Student: The target is a bacterial DUF2148 domain-containing protein.

Target sequence: MAHIDEEQALNDAVLNVAKRMVAAAVTAPKAKGINNIHTVIITGSDIMPIAAKMEEMSQKYDVPTFNRDAQNIKQCDALVLLGTTIQSLNLKKCGMCGFANCAEKNKHTAIPCVFNTGDLGIALGSAVSIAMDNRIDNRIMYTVGQAVKELDILPQSVSIVYAIPLKASNKNIFFDRG

Starting binder: GIDMLQKASFKTLLELRSKFDNGQEIAQETIDRGYALIKEGEKYAAEDSILAALVAGLKEILALVEANS

Predicted complex (target, then binder):
């Protein structure tokens, strides 16, 4: 008979939940049903180069939040990465981004279409709801997403990236009182 | 520079990890590139913690690949 100790059970639960979070992100509603969302799960020792990059970025840009988040992800068993490509919907009448129309916005390819960022937000919320339903501690971190971009972990076309680090433990490491 | 070495190392690490985990065939060229990246990265590992972590990861996955071949 197999014996599954507590540590193994928690690690298995986190990985299983991460996969369900990817499914939630992929199946989340998207404008016109067009999928610009990209997902990757990073586990184990592959988290460490990302944390090291965040420590470098904290010093380079003088943003201490990068270091705080780096220390948190070193304790995590998984990172769920979610990002979007930027692809205007090219609606006949819109302007929600502040440009007169999509033809004008498309001259500024680095500026996101609001539907792309909105769809990413819905996907992030869907993924987090799965983690919450399964009692897995989590936090949406843009800082990890910035390091992921600088390390070219996702295709360059995936220009907006967040991460959702996951941990199951007695204490919620993302709720830092210090 | 060091930034390009970091990116190449992480790209190769994730390729090796993905193919190994999925039971996919890994080209000898990719394995050889992994060892070359370890050799190059070790030159900077004492001063660059990102390359230190990437070298450690590459050594780990290549050991698994070699044990399974």
């Amino acid at each position: 008979m197999a014996h599954i100790d507590e540590e193994q059970a928690l690690n298995d639960a986190v990985l299983n939940v991460a996969k369900r979070m990817v499914a939630a992100a992929v199946t989340a509603p998207k404008a016109k049903g067009i999928n610009n969302i990209h997902t990757v799960i990073i586990t184990g020792s592959d988290i460490m180069p990302i944390a090291a990059k965040m420590e470098e970025m904290s010093q380079k840009y003088d943003v201490p939040t990068f270091n705080r988040d780096a220390q948190n992800i070193k304790q995590c068993d998984a990172l769920v990465l979610l990002g979007t490509t930027i692809q205007s919907l090219n609606l006949k009448k819109c302007g929600m981004c502040g440009f007169a129309n999509c033809a004008e916005k498309n001259k500024h390819t680095a500026i996101p279409c609001v539907f792309n960022t909105g769809d990413l937000g819905i996907a992030l919320g869907s993924a987090v709801s799965i983690a919450m339903d399964n009692r897995i501690d989590n936090r949406i971190m843009y800082t990890v997403g910035q390091a992921v971009k600088e390390l070219d972990i996702l295709p360059q076309s995936v220009s907006i990236v967040y991460a959702i680090p996951l941990k199951a433990s007695n204490k919620n490491i993302f709720f830092d009182r210090g | 520079g060091i930034d390009m070495l970091q990116k190449a190392s992480f790209k190769t690490l994730l390729e090796l990890r993905s193919k190994f985990d999925n039971g996919q065939e890994i080209a000898q060229e990719t394995i050889d590139r992994g060892y070359a990246l370890i050799k190059e990265g070790e030159k900077y590992a004492a001063e660059d913690s990102i390359l230190a972590a990437l070298v450690a990861g590459l050594k780990e996955i290549l050991a698994l690949v070699e044990a399974n071949s």

All structures and effects on binding here are computed predictions, not measurements.

What does F10L do in the binder's first helix?

Tutor: Phe10 rests against the target's Pro49, Ile50, Leu151 and Ile153. The mutation is predicted to weaken binding greatly. No reliable bound arrangement emerges, perhaps because the short, forked leucine fits this nonpolar patch poorly.

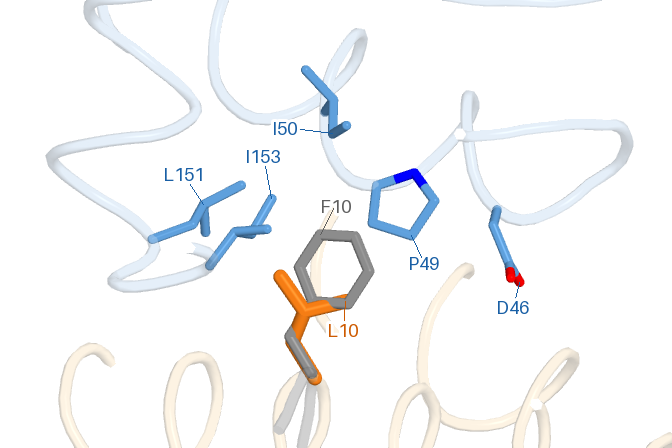
F10L near target Asp46, Pro49, Ile50, Leu151 and Ile153, with the old side chain gray, the new one orange and target residues blue. In every panel, a dashed line is a polar contact in that particular model; the discussion ignores those that don't recur across predictions.

Student: What about S49F, in the third helix?

Tutor: Ser49 only grazes the target's Ala52. Phenylalanine here is predicted to weaken binding sharply. The binder has no convincing placement, possibly for lack of room for the ring.

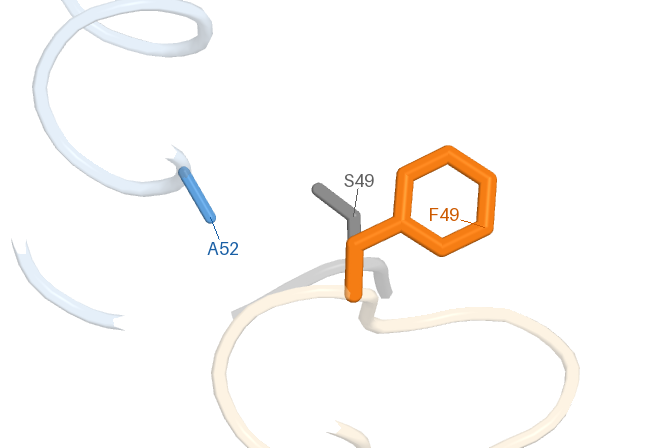
S49F beside target Ala52.

Student: And I50N, next door?

Tutor: The binder's Ile50 lies against target Ala52, Lys53 and Glu56. This variant is predicted to weaken binding severely. Its docking is uncertain, but a polar amide probably suits alanine and the carbon stems of those charged residues poorly.

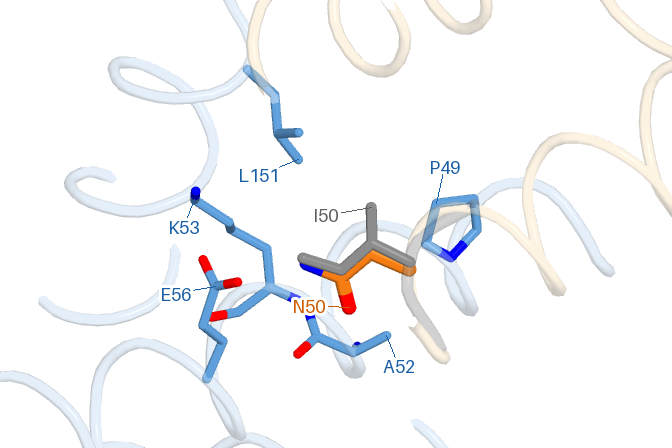
I50N laid onto the earlier design's pose, with target Pro49, Ala52, Lys53, Glu56 and Leu151.

Student: How does I50V compare?

Tutor: Trimming the same isoleucine by one carbon is predicted to strengthen binding, making this variant the current lead. Val50 keeps target Ala52 and Lys53, and binder Gln6 gains a hydrogen bond to Lys53, although binder Asp3 nears the target's like-charged Glu56. A smaller nonpolar group may let the helices settle better.

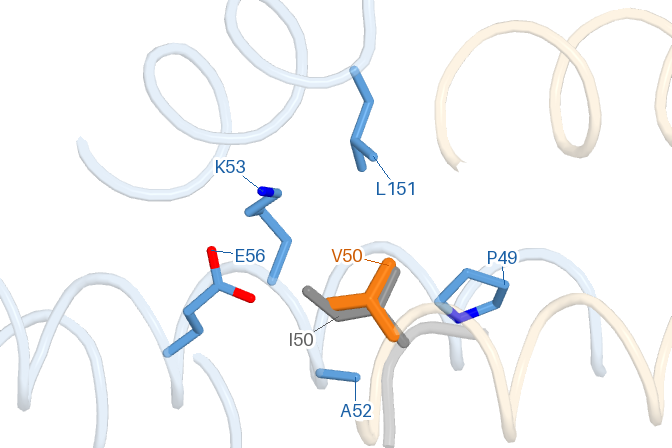
I50V with target Pro49, Ala52, Lys53, Glu56 and Leu151.

Student: What happens on adding L13F?

Tutor: Leu13, in the first helix, touches target Asp46. The swap is predicted to weaken binding greatly against the current lead. No dependable complex results, and the ring may be too bulky here.

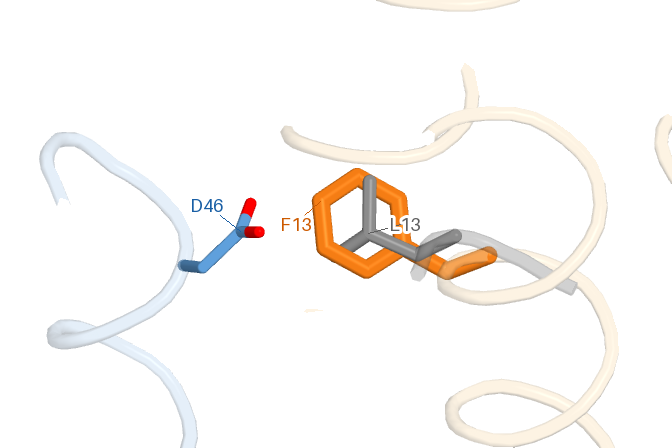
L13F beside target Asp46.

Student: And V50W?

Tutor: Val50 contacts target Ala52 and Lys53, and tryptophan in its place is predicted to weaken binding drastically. The binder finds no clear seat. Together, the variants here suggest a position that needs something both small and nonpolar.

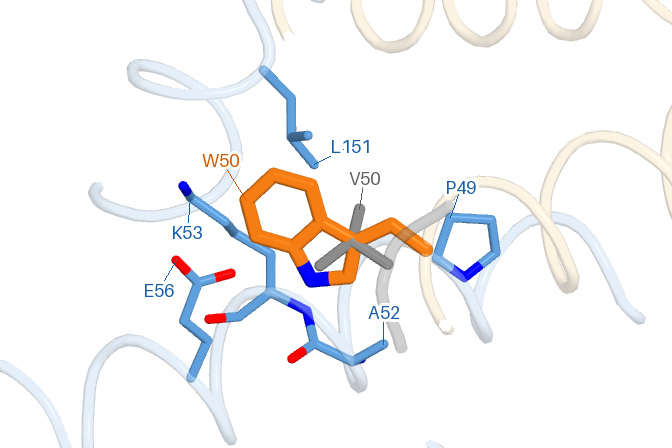
V50W with target Pro49, Ala52, Lys53, Glu56 and Leu151.

Student: What does R17M do?

Tutor: Arg17 forms a salt bridge from the first helix to target Asp46. Methionine is predicted to weaken binding by a wide margin. There is no trustworthy arrangement to inspect, but losing the charge pair is a likely cause.

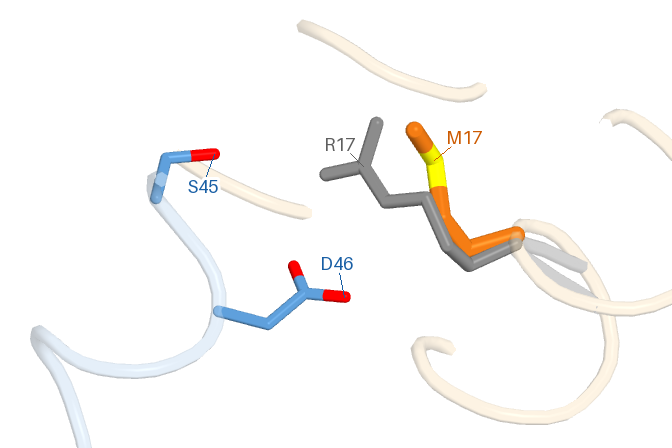
R17M laid onto the earlier design's pose, with target Ser45 and Asp46.

Student: How about G1S?

Tutor: Gly1, at the binder's loose tip, has no lasting contact with the target. The mutation is predicted to strengthen binding and joins I50V in the current lead. Ser1 makes no steady contact either, while binder Arg17 now also nestles against target Asp46. Any benefit seems indirect.

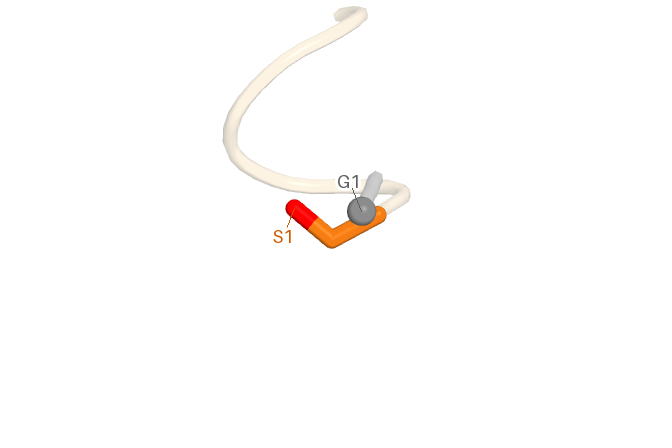
G1S, with no target residue close enough to draw.

Student: What of K7H, in the first helix?

Tutor: Lys7 leans on target Leu151 and Asp152, forming a salt bridge with the latter. Histidine is predicted to weaken binding. It retains both neighbours and hydrogen bonds to the backbone of target Glu150, while binder Lys11 picks up a salt bridge and other contacts with Asp152. These apparently fail to make up for replacing lysine with a mostly neutral ring.

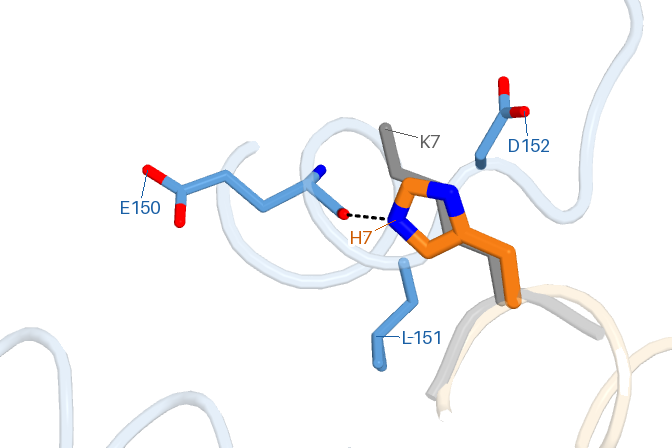
K7H with target Glu150, Leu151 and Asp152.

Student: And Q6M, one position earlier?

Tutor: Gln6 hydrogen bonds to target Lys53. This change is predicted to weaken binding. Met6 lies against target Lys53 and Leu151, but cannot keep the hydrogen bond, and binder Lys7 loses its contact with Leu151. The polar link may be worth more than the greasy contact.

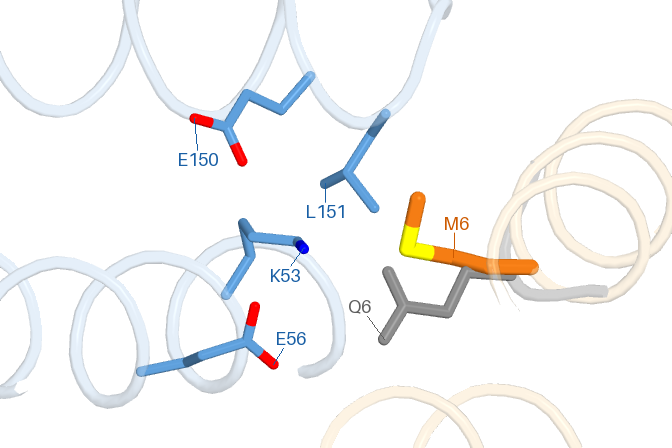
Q6M with target Lys53, Glu56, Glu150 and Leu151.

Student: How does F10M fare?

Tutor: Phe10 covers target Pro49, Ile50, Leu151 and Ile153. Methionine is predicted to strengthen binding, so the current lead now carries it too. Met10 keeps all but Ile50, and binder Gln6 and Val50 both reach target Glu56, by a hydrogen bond and by packing respectively. Unlike leucine, a flexible, unbranched chain may mould itself to the patch.

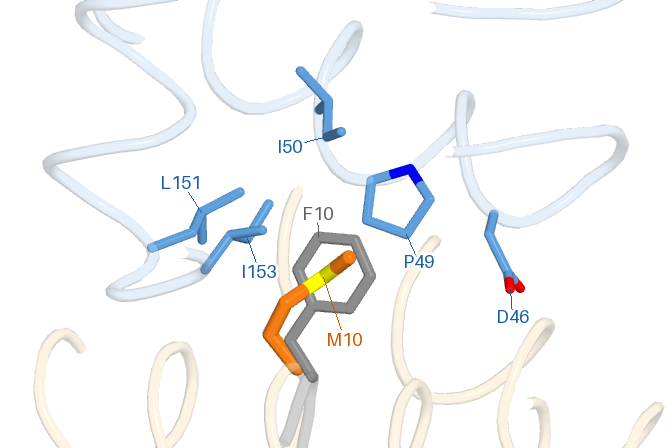
F10M with target Asp46, Pro49, Ile50, Leu151 and Ile153.

Student: What about L16I?

Tutor: Leu16 sits in the first helix without steadily touching the target. Predicted binding is about the same, and the current lead stands. Isoleucine also stays out of the interface, which probably explains it.

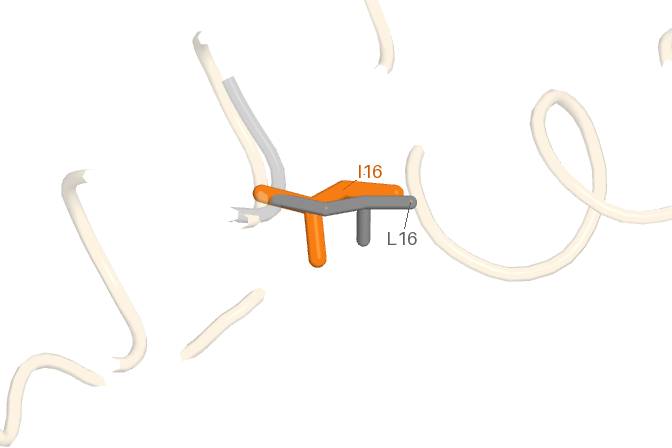
L16I, with no target residue near enough to show.

Student: And E25P?

Tutor: Glu25 is in a binder loop, with no regular partner on the target. The mutation is predicted to leave binding essentially unchanged and is not kept. Proline gains no partner, and the loop seems to tolerate its stiffness.

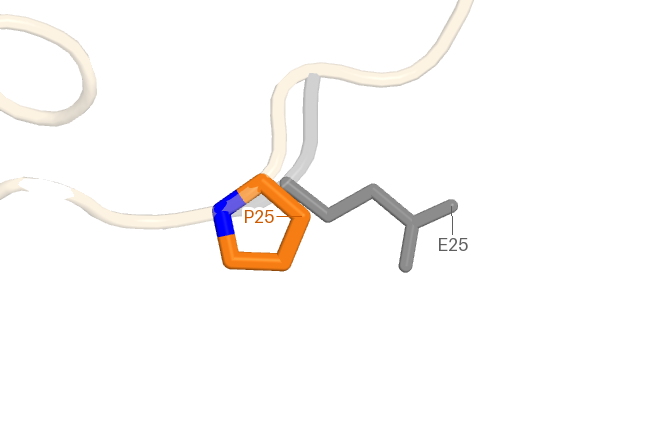
E25P, with no target residue in drawing range.

Student: What does L14G do?

Tutor: Leu14, on the first helix, meets target Ile42, Asp46 and Ile153. Removing its side chain is predicted to weaken binding. Glycine holds none of those contacts, presumably leaving the two isoleucines less covered, and it may also loosen the helix.

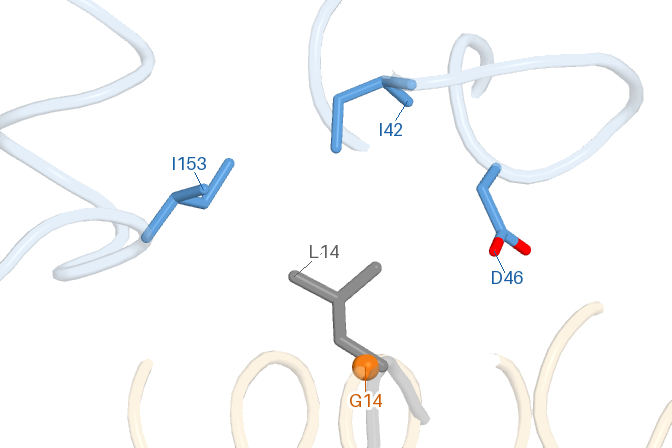
L14G with target Ile42, Asp46 and Ile153.

Student: How about A53L, in the third helix?

Tutor: Binder Ala53 sits on target Pro49. Leucine there is predicted to weaken binding. It adds target Met48, and binder Lys7 and Met10 gain contacts too. However, binder Glu60 loses its hydrogen bond to target Ser45, while binder Arg17 and Val50 stop packing against target Asp46 and Glu56 respectively. The extra bulk may tilt the binder.

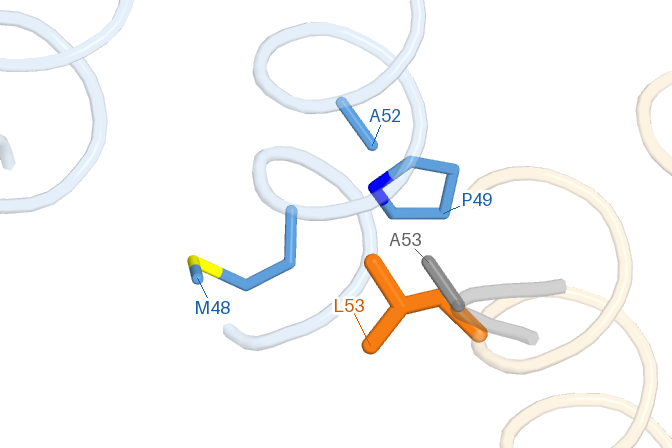
A53L with target Met48, Pro49 and Ala52.

Student: And L14S?

Tutor: This replaces the leucine that touches target Ile42, Asp46 and Ile153, and it is predicted to weaken binding. Ser14 has no stable contact, binder Lys7 leaves target Leu151, and binder Met10 leaves target Pro49. As with glycine, the missing nonpolar bulk is the likely reason.

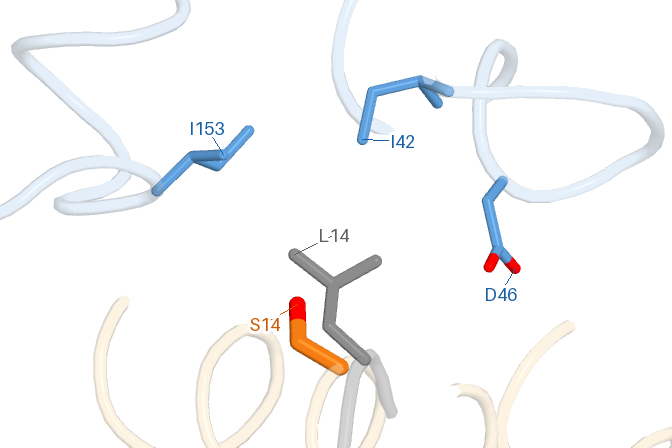
L14S with target Ile42, Asp46 and Ile153.

Student: What happens with Q6W?

Tutor: In the current lead, Gln6 hydrogen bonds to target Lys53 and Glu56. The variant is predicted to weaken binding. Trp6 merely rests on Lys53, and one like-charge pairing gives way to another, as binder Asp48 leaves target Glu56 and binder Glu60 approaches target Asp46. Lost hydrogen bonding could explain both this result and Q6M.

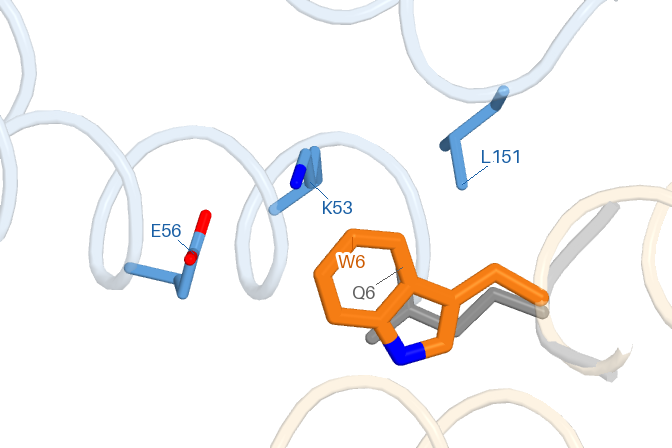
Q6W with target Lys53, Glu56 and Leu151.

Student: What about A56E?

Tutor: Ala56, in the binder's third helix, has no persistent target contact. Glutamate is predicted to make little difference to binding, so alanine stays. The new side chain finds no steady partner and probably faces solvent.

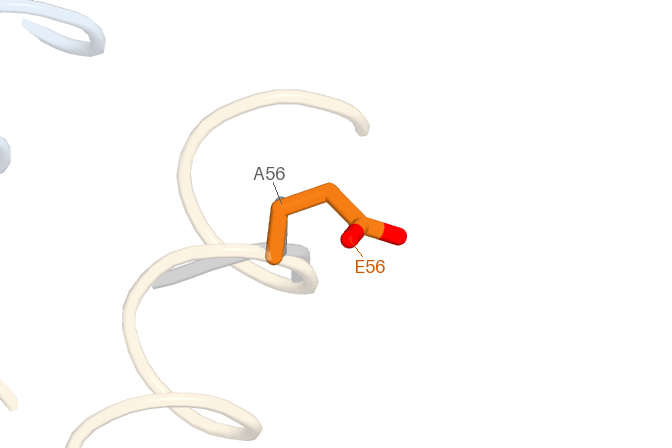
A56E, with no target residue close enough to appear.

Student: Which design comes out best overall?

Tutor: The one combining G1S, F10M and I50V, which together are predicted to strengthen binding greatly over the start.

Its sequence: SIDMLQKASMKTLLELRSKFDNGQEIAQETIDRGYALIKEGEKYAAEDSVLAALVAGLKEILALVEANS

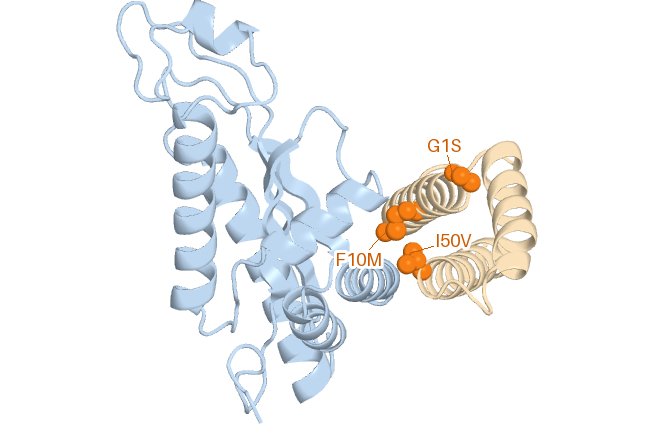
The whole final complex, with the target pale blue, the binder pale orange and side chains that differ from the start as orange spheres.

Student: So what does this target want from a binder?

Tutor: The predictions favor a closely fitted nonpolar centre, supplied by the first and third helices. Binder position 10 does best with flexible methionine over target Pro49, Leu151 and Ile153, and position 14 with leucine's bulk against target Ile42 and Ile153. Small nonpolar residues suit binder positions 50 and 53, with Ala53 joining Leu54 on the target's Pro49.

Around that centre, they favor polar partners: binder Arg17 for target Asp46 and Ser45, binder Gln6 for target Lys53 and Glu56, and binder Lys7 beside target Asp152. Binder Glu60 also hydrogen bonds to Ser45, though no variant tests it. Serine is preferred to glycine at the binder's tip, for unclear reasons.

The changes to avoid in the binder are large rings at positions 6, 13, 49 and 50, leucine at 10 or 53, asparagine at 50, tiny residues at 14, and giving up the hydrogen bonds at 6 or the positive charge at 7 or 17.